Client: One lysine stands out on this target, a transposase (possibly just one domain of it). It sits on a helix in a largely basic surface, with a tyrosine close by. Here are the sequences.

Target: MKKRFSDEQIISILREAEDGVSARELCRKHAISDATFYSWRKKFGGMEVPEVKRLKSLEEENARLKKLLAEAMLDKEALQVALGRKY

Starting binder: SMLKYILEIVKKVDKNNLKELADVTEFYLDVVDIDDEDEYDALEELLENAPGYIYVLEKEIDDEDAIEFMKRADKRFKEIAKELEKIIARQ

Co-folded model of the target and the binder:
């Protein structure tokens, strides 16, 4: 089972890294992979908790919009077939 | 197929194609209902490693911990490519 981390915990870990604690020590201390640690630094580096929450909200909205777009394209294709047209 | 496209990118992992690899893999996982557990696990591992790999390259991090991560991730990308080849062949 993968351990879950709150936004606050993630930011705290990244601040320790900024303070000079090694990636190896942080990964061991918090039981995370180095891949996860570096991924967090890319995605959240330099952010505060409110910024992280905003980013996650935007990502969720983006995923929702992608799904709705795909559905709309399928609906458009179905209507075009019914009208005897292709675009 | 999109899975074949992902395979071709992962076979030639470099600085220029890693962002595309991550973006396409994330889209595929978001949109496609994947029933094959091996396929899902392989793609999820790509997304686990690619962003951090890009970060280390972009920031030119060269300490021992970053080098170890990059070597391990390189090995996993090669292994994942082989896994994806097997998965595609059986579909």
């Amino acid at each position: 089972m993968k351990k879950r981390f709150s936004d606050e915990q993630i930011i705290s870990i990244l601040r320790e890294a900024e303070d000079g604690v090694s990636a190896r020590e942080l990964c061991r201390k918090h039981a995370i992979s180095d891949a996860t640690f570096y991924s967090w630094r890319k995605k959240f580096g330099g952010m505060e908790v409110p910024e992280v929450k905003r980013l996650k909200s935007l990502e969720e909205e983006n995923a929702r919009l992608k799904k709705l777009l795909a559905e709309a394209m399928l609906d458009k294709e179905a209507l075009q077939v019914a009208l005897g047209r292709k675009y | 197929s999109m899975l074949k496209y992902i395979l071709e990118i992962v076979k030639k992992v470099d600085k220029n194609n890693l962002k595309e690899l991550a973006d396409v893999t994330e889209f595929y996982l978001d949109v496609v209902d994947i029933d094959d557990e091996d396929e899902y696990d392989a793609l999820e591992e790509l997304l686990e490693n690619a962003p951090g790999y890009i970060y280390v390259l972009e920031k030119e991090i060269d300490d021992e911990d970053a080098i170890e991560f990059m070597k391990r991730a390189d090995k996993r990308f090669k292994e994942i490519a082989k896994e994806l080849e097997k998965i595609i062949a059986r579909q």

That lysine is the target's K42. How does the starting binder meet it?

Consultant: Through helix 3. The binder's I54 and Y55 lie against K42, and its E58 forms a salt bridge with it. Y55 also hydrogen-bonds to the target's R41, E48 hydrogen-bonds to S33, P51 rests on S39, and V56 rests on Y38. Helix 4 adds D65 at A23 and R24, a backbone hydrogen bond from A66 to Y38, F69 against D34, A35 and Y38, and a salt bridge from R72 to D34. All of this is computed, not measured: a structure prediction model supplies the poses, and each effect comes from comparing its interface scores. Real binding is unknown.

Client: The first trial is I54E, on helix 3. In terms of binding, is this variant an improvement or a regression over the best design so far?

Consultant: Neither; it is predicted to perform on par, so the starting design stays the best. I54 lies against the target's K42, and E54 forms a salt bridge with that same lysine. A likely reading is that the charge attraction makes up for the lost greasy contact.

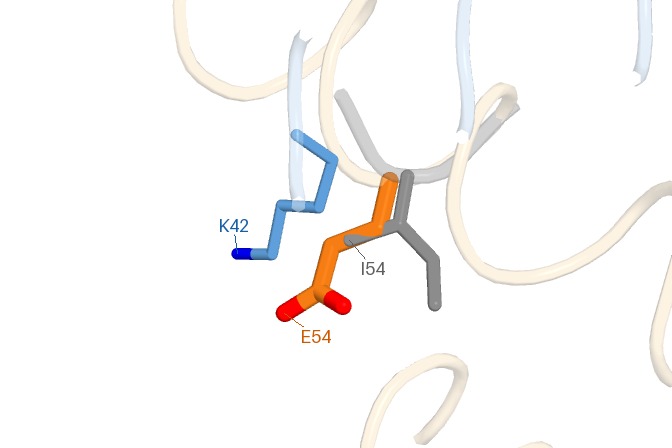
Binder edit I54E beside the target's K42, with the old side chain in gray, the new one in orange and the target in blue. In every panel, a dashed line is a polar contact in that particular model; the text goes by what most predictions agree on, which may be fewer bonds.

Client: Next is R72K + E79K, both on helix 4. Gain, loss or no change?

Consultant: No change is predicted, and neither edit is carried forward. R72 pairs with the target's D34, and K72 keeps that salt bridge, as expected when one positive side chain replaces another. Position 79 has no steady contact with the target before or after. Elsewhere, the binder's D30 and V31 now reach the target's K66, though the prediction shows no overall benefit.

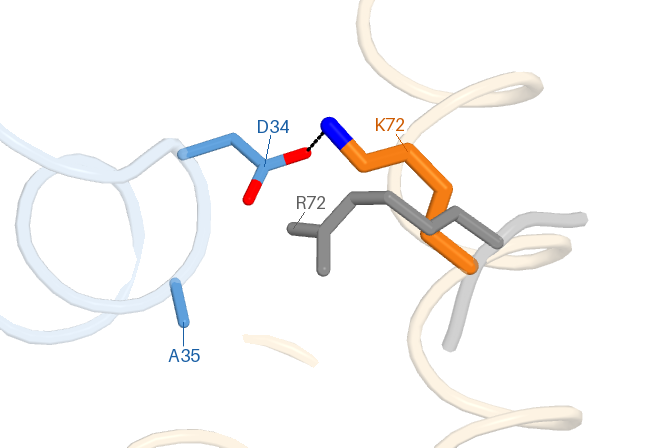
Binder edit R72K, with the target's D34 and A35.

Client: E48N + G52W + Y55F, all on helix 3. True or false: this variant binds the target less tightly than the best design so far does.

Consultant: True; it is predicted to bind far less tightly, and the best design is unchanged. E48 had its hydrogen bond to the target's S33, Y55 had one to R41, and G52 only grazed Y38 and S39. The model finds no reliable placement for the variant, so its new contacts can't be read. Phenylalanine lacks tyrosine's hydroxyl and tryptophan is far bulkier than glycine, so either may contribute, but the trial doesn't separate the three edits.

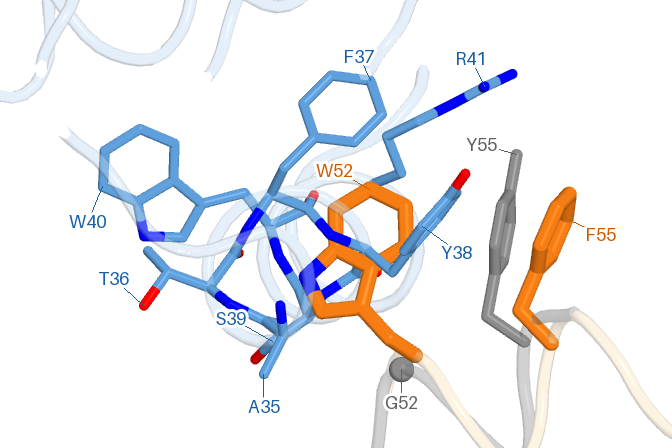
Binder edits Y55F and G52W laid onto the earlier pose, near the target's Y38, S39 and R41.

Client: Y55L + F69K + R72Y, spanning helices 3 and 4. Does this strengthen how the binder holds onto the target?

Consultant: No, binding is predicted to get much weaker, and none of the three is kept. Y55 covers the target's R41 and K42, F69 covers D34, A35 and Y38, and R72 pairs with D34. Again the model can't place the variant dependably. One plausible cause is that two aromatic rings and a positive charge are lost together, but the blame can't be divided.

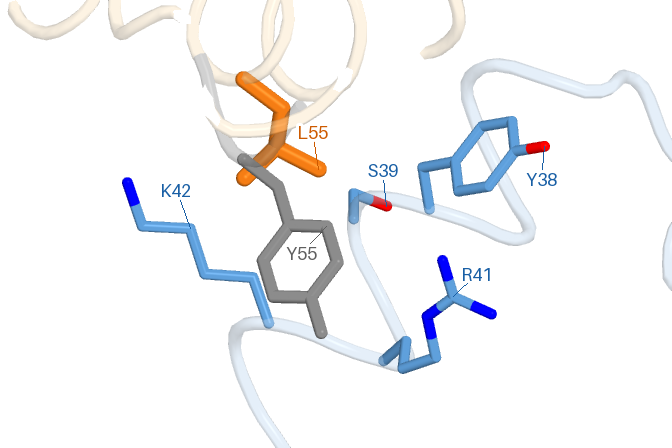
Binder edit Y55L, with the target's Y38, S39, R41 and K42.

Client: I54E + A66G + R72K. True or false: this variant would outperform the best design so far in binding the target.

Consultant: True, it is predicted to outperform it plainly, and all three edits carry forward. E54 both lies against the target's K42 and forms a salt bridge with it, K72 keeps the bridge to D34, and G66 keeps the hydrogen bond to Y38, which comes from the backbone and so survives the loss of a side chain. Elsewhere, D30 pairs with K66, D33 pairs with K67, and E48 gains a hydrogen bond to T36. I54E made no difference alone, nor did R72K alongside E79K. That leaves A66G or the combination as possible sources, and no trial isolates them.

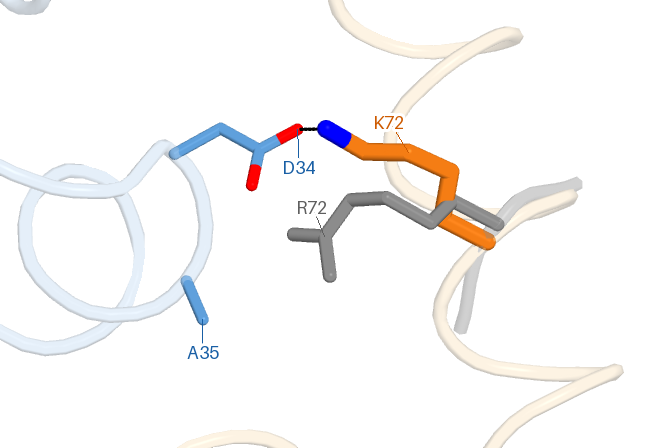
Binder edit R72K, with the target's D34 and A35.

Client: Y40E, on helix 3. Is this variant an improvement or a regression over the best design so far?

Consultant: Neither; it is predicted to perform on par, and Y40 stays. Position 40 has no steady contact with the target as tyrosine or as glutamate. A residue that doesn't take part in the interface probably has little direct say in it, even when its character changes this much.

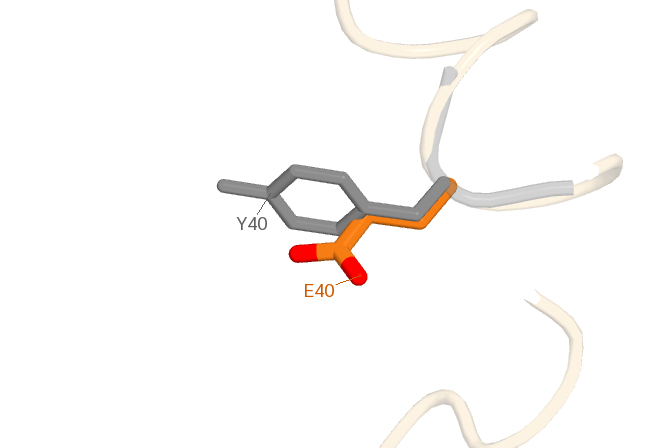
Binder edit Y40E, with no target residue close enough to be drawn.

Client: D33T, in a loop. Gain, loss or no change?

Consultant: No change is predicted, and D33 is retained. D33 forms a salt bridge with the target's K67, while T33, which has no charge, makes no steady contact. The bridge vanishes without a predicted cost, so it probably contributes little here. A salt bridge in a model isn't automatically worth much.

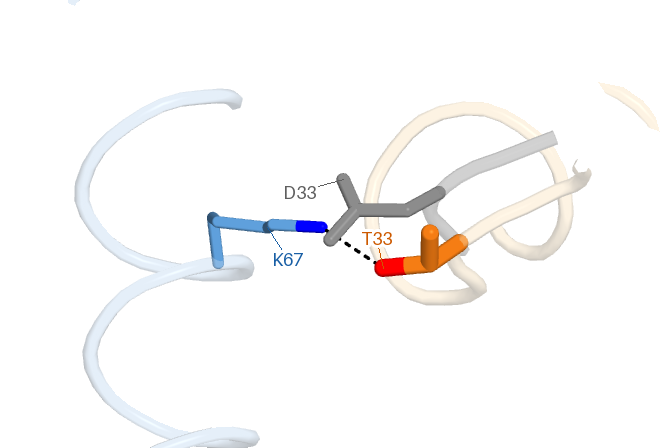
Binder edit D33T, with the target's K67.

Client: D30R + E48Y, on helices 2 and 3. True or false: this variant binds the target less tightly than the best design so far does.

Consultant: True, it is predicted to bind less tightly, so both edits are dropped. D30 touches the target's A63 and pairs with K66; R30 still touches A63 but loses the pairing. Y48 keeps all of E48's contacts with S33, A35 and T36. The bridge from D33 to K67 also disappears, though D33T showed no cost from that. The likelier problem is a positive charge brought near K66, but the pair leaves this unproven.

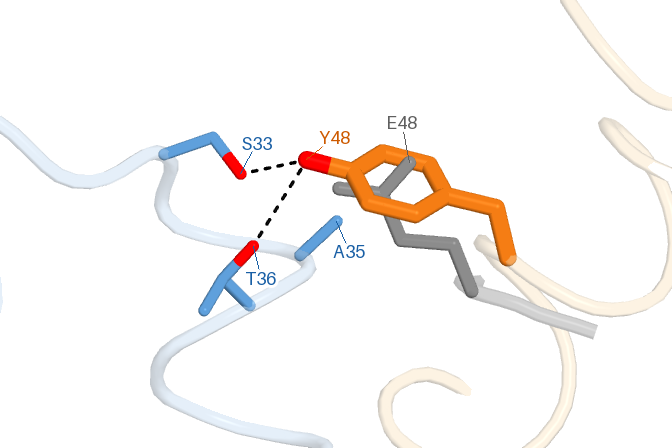
Binder edit E48Y, with the target's S33, A35 and T36.

Client: G52Y + D65Y, on helices 3 and 4. Does this strengthen how the binder holds onto the target?

Consultant: No, binding is predicted to get much weaker, and the best design stands. D65 touches the target's A23 and R24, forms a salt bridge with R24, and hydrogen-bonds to R24's backbone. G52 merely brushes Y38 and S39. The variant's pose is too uncertain to interpret. Tyrosine can't replace aspartate's negative charge beside an arginine, and it adds bulk at position 52; either could matter.

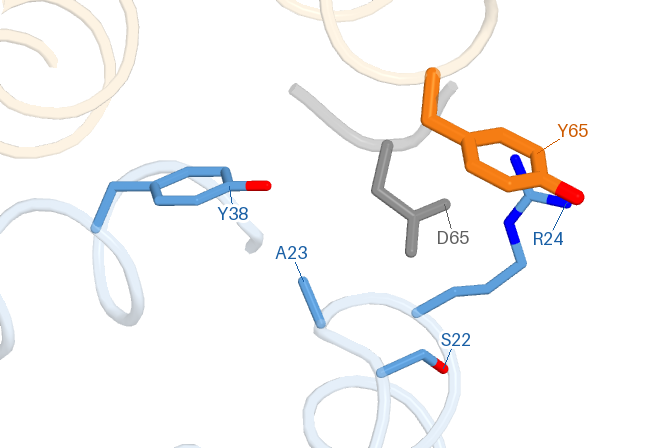
Binder edit D65Y laid onto the earlier pose, near the target's A23, R24 and Y38.

Client: N49E + F69A, on helices 3 and 4. True or false: this variant would outperform the best design so far in binding the target.

Consultant: False, it is predicted to underperform by a wide margin, and neither edit is adopted. F69 lies across the target's D34, A35 and Y38, whereas N49 has only a marginal contact with A35. No trustworthy pose emerges for the variant. Alanine is much smaller than phenylalanine and has no ring, so lost coverage is a reasonable suspicion, but N49E came with it and can't be cleared.

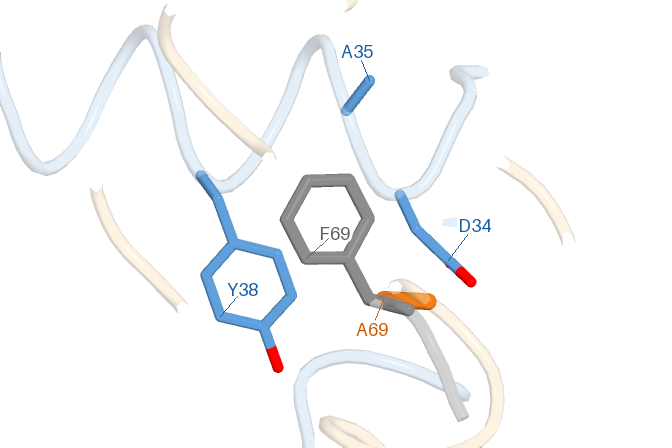
Binder edit F69A, with the target's D34, A35 and Y38.

Client: E48K alone, on helix 3. Is this variant an improvement or a regression over the best design so far?

Consultant: A regression, and a large one by prediction; E48 stays. The glutamate hydrogen-bonds to the target's S33 and T36 and rests on A35. With lysine there, the model no longer commits to a binding pose. This is a single edit, so the effect belongs to it. The probable reason is charge: a negative side chain becomes positive against a mostly basic surface.

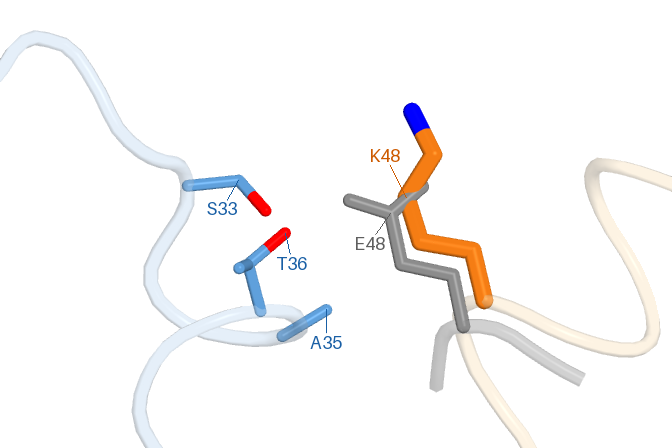
Binder edit E48K, with the target's S33, A35 and T36.

Client: F27W + V31Q + G66M, on helices 2 and 4. Gain, loss or no change?

Consultant: A large loss is predicted, and nothing carries forward. F27 and V31 both rest on the target's K66, and G66 gives its backbone hydrogen bond to Y38. The variant's interface can't be read with confidence. Glutamine is more polar than valine, and methionine brings bulk where glycine has none, but the trial can't say which edit does the damage.

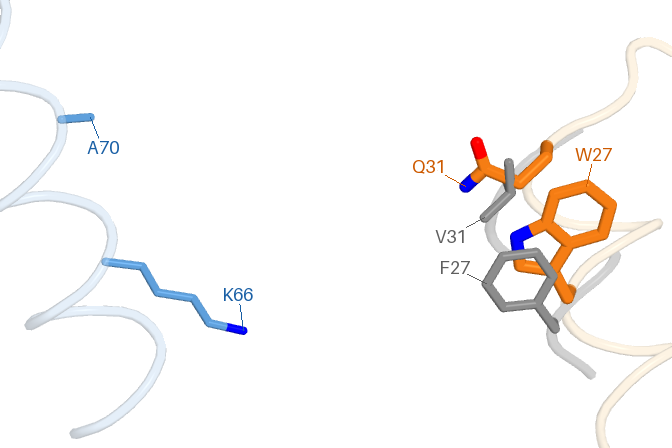
Binder edits V31Q and F27W, with the target's K66 and A70.

Client: E54R, on helix 3. True or false: this variant binds the target less tightly than the best design so far does.

Consultant: True, it is predicted to bind less tightly, so E54 remains. E54 lies against the target's K42 and pairs with it. R54 still lies against K42, but now two positive charges sit close together. Repulsion in place of attraction is the natural inference, and as the only edit, it carries the whole effect.

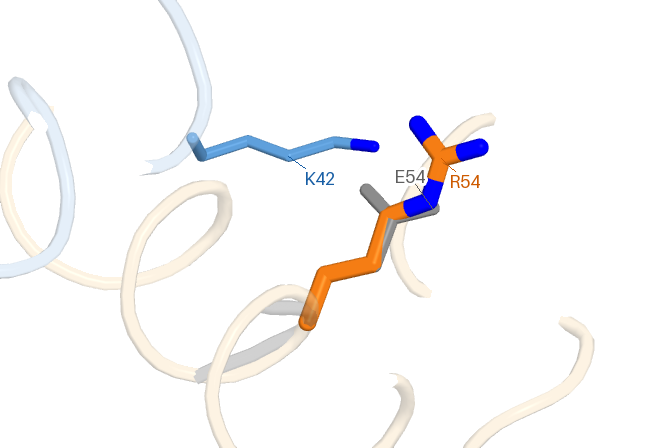
Binder edit E54R, with the target's K42.

Client: P51E + E60I + K72R, spanning helix 3, a loop and helix 4. Does this strengthen how the binder holds onto the target?

Consultant: No, binding is predicted to get far weaker, and all three are left out. P51 rests on the target's K42, E60 has no steady contact, and K72 pairs with D34. The model offers no dependable pose. K72R looks the least suspicious, since arginine made the same bridge in the starting design. Trading P51's nonpolar surface for a charge may hurt, but that remains a guess within a trio.

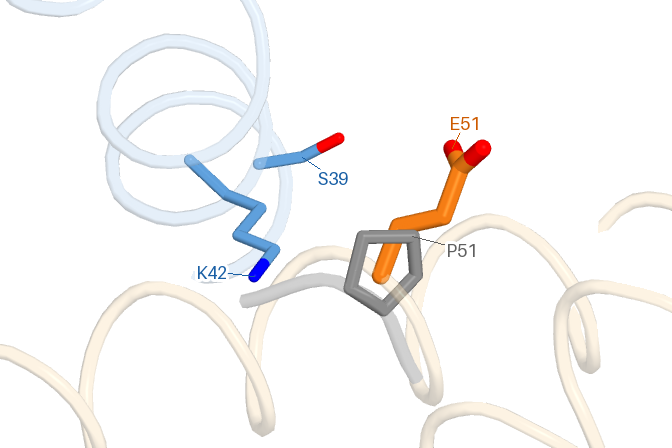
Binder edit P51E laid onto the earlier pose, near the target's S39 and K42.

Client: N49I, on helix 3. True or false: this variant would outperform the best design so far in binding the target.

Consultant: False, the two are predicted to tie, and N49 stays. Both asparagine and isoleucine make only a glancing contact with the target's A35. The position seems to sit at the margin of the interface, so swapping a polar side chain for a greasy one changes little.

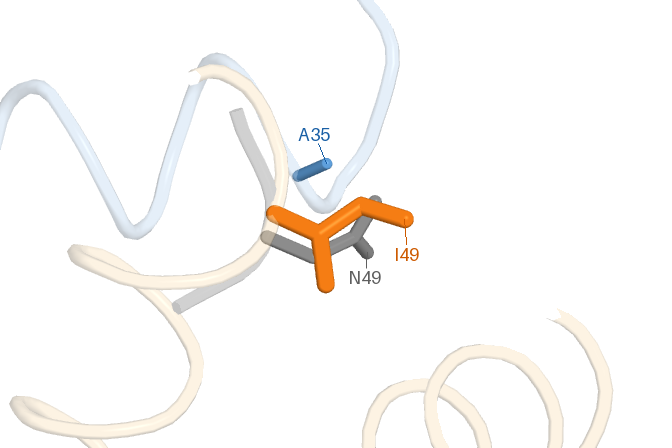
Binder edit N49I, with the target's A35.

Client: P51I, on helix 3. Is this variant an improvement or a regression over the best design so far?

Consultant: An improvement, and a large one by prediction; I51 carries forward. P51 rests on the target's K42, while I51 reaches both S39 and K42. E48 now also rests on T36, but loses its hydrogen bond to S33, and E54 loses its salt bridge with K42. The gain comes despite those losses. Isoleucine's larger nonpolar side chain probably covers this patch better, and no other edit shares the credit.

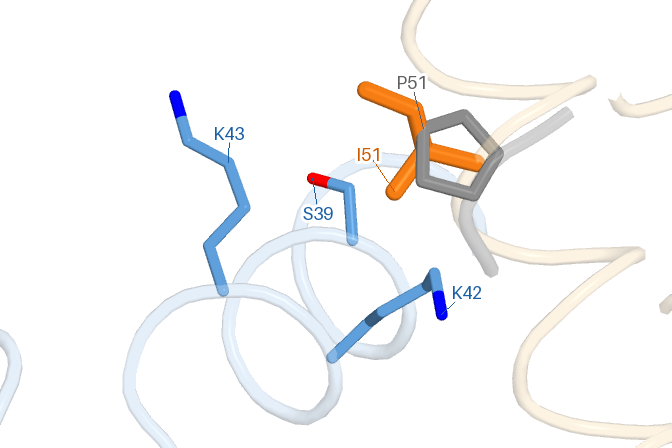
Binder edit P51I, with the target's S39, K42 and K43.

Client: V24A + E54I, on helices 2 and 3. Gain, loss or no change?

Consultant: A plain gain is predicted, and both edits carry forward. Position 54 returns to its starting isoleucine, which now only skims the target's K42, where E54 lay against it. Position 24 has no steady contact with the target before or after. The contacts don't explain the gain, and the pair doesn't show which edit brings it.

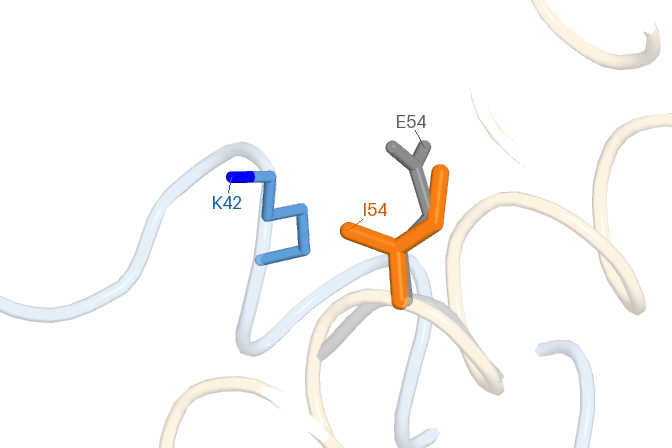
Binder edit E54I, with the target's K42.

Client: I61A, in a loop. True or false: this variant binds the target less tightly than the best design so far does.

Consultant: False; binding is predicted to be roughly equal, so I61 is kept. I61 has a faint contact with the target's Y38, and the smaller A61 has none. Around it, E60 pairs with R41 and E48 touches S39, while D65 hydrogen-bonds to A23's backbone and no longer rests on R24. These shifts appear to balance out.

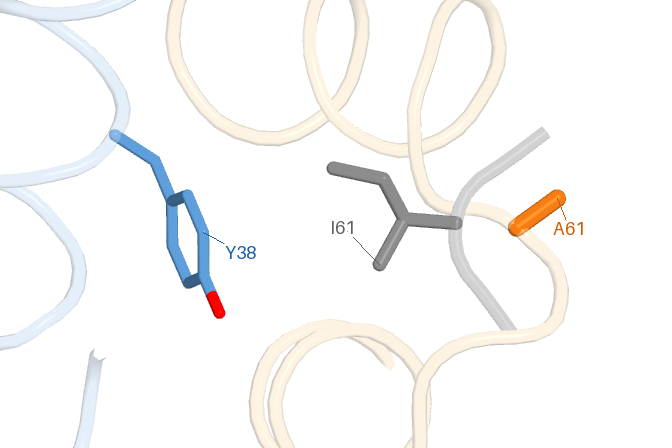
Binder edit I61A, with the target's Y38.

Client: Which design is the overall best, then?

Consultant: The one reached with V24A + E54I. Compared with the start, it carries V24A, P51I, A66G and R72K, with isoleucine back at position 54. It is predicted to be far better than the starting design, with a confident modelled interface.

Final binder: SMLKYILEIVKKVDKNNLKELADATEFYLDVVDIDDEDEYDALEELLENAIGYIYVLEKEIDDEDGIEFMKKADKRFKEIAKELEKIIARQ

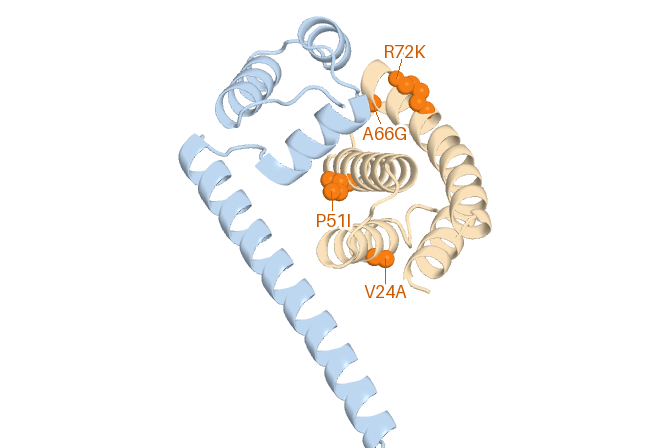
The whole final complex, with the target in pale blue, the binder in pale orange and the side chains that differ from the start as orange spheres.

Client: What does this target want from a binder?

Consultant: The predictions favor a nonpolar side chain at binder position 51, over the target's S39 and K42; isoleucine there is the clearest single gain. Position 54, also near K42, accepts isoleucine or glutamate but suffers with arginine. Position 48 favors glutamate near S33, A35 and T36, and lysine there is strongly disfavored.

The aromatic residues Y55, over R41 and K42, and F69, over D34, A35 and Y38, look worth keeping, as does the acid D65 at R24. Their replacements failed only in combinations, so that advice is tentative. Position 72 wants a positive charge for D34, and either lysine or arginine makes that bridge. Small residues look safer at 52 and 66, again on evidence from combined edits.

Above all, avoid adding positive charge where the binder faces the target's lysines and arginines. An acid at position 30 suits K66, though its replacement was tested only in a pair. Not every charge pair pays, as D33T shows, and positions 40, 49 and 61 each tolerated a single edit with little predicted effect.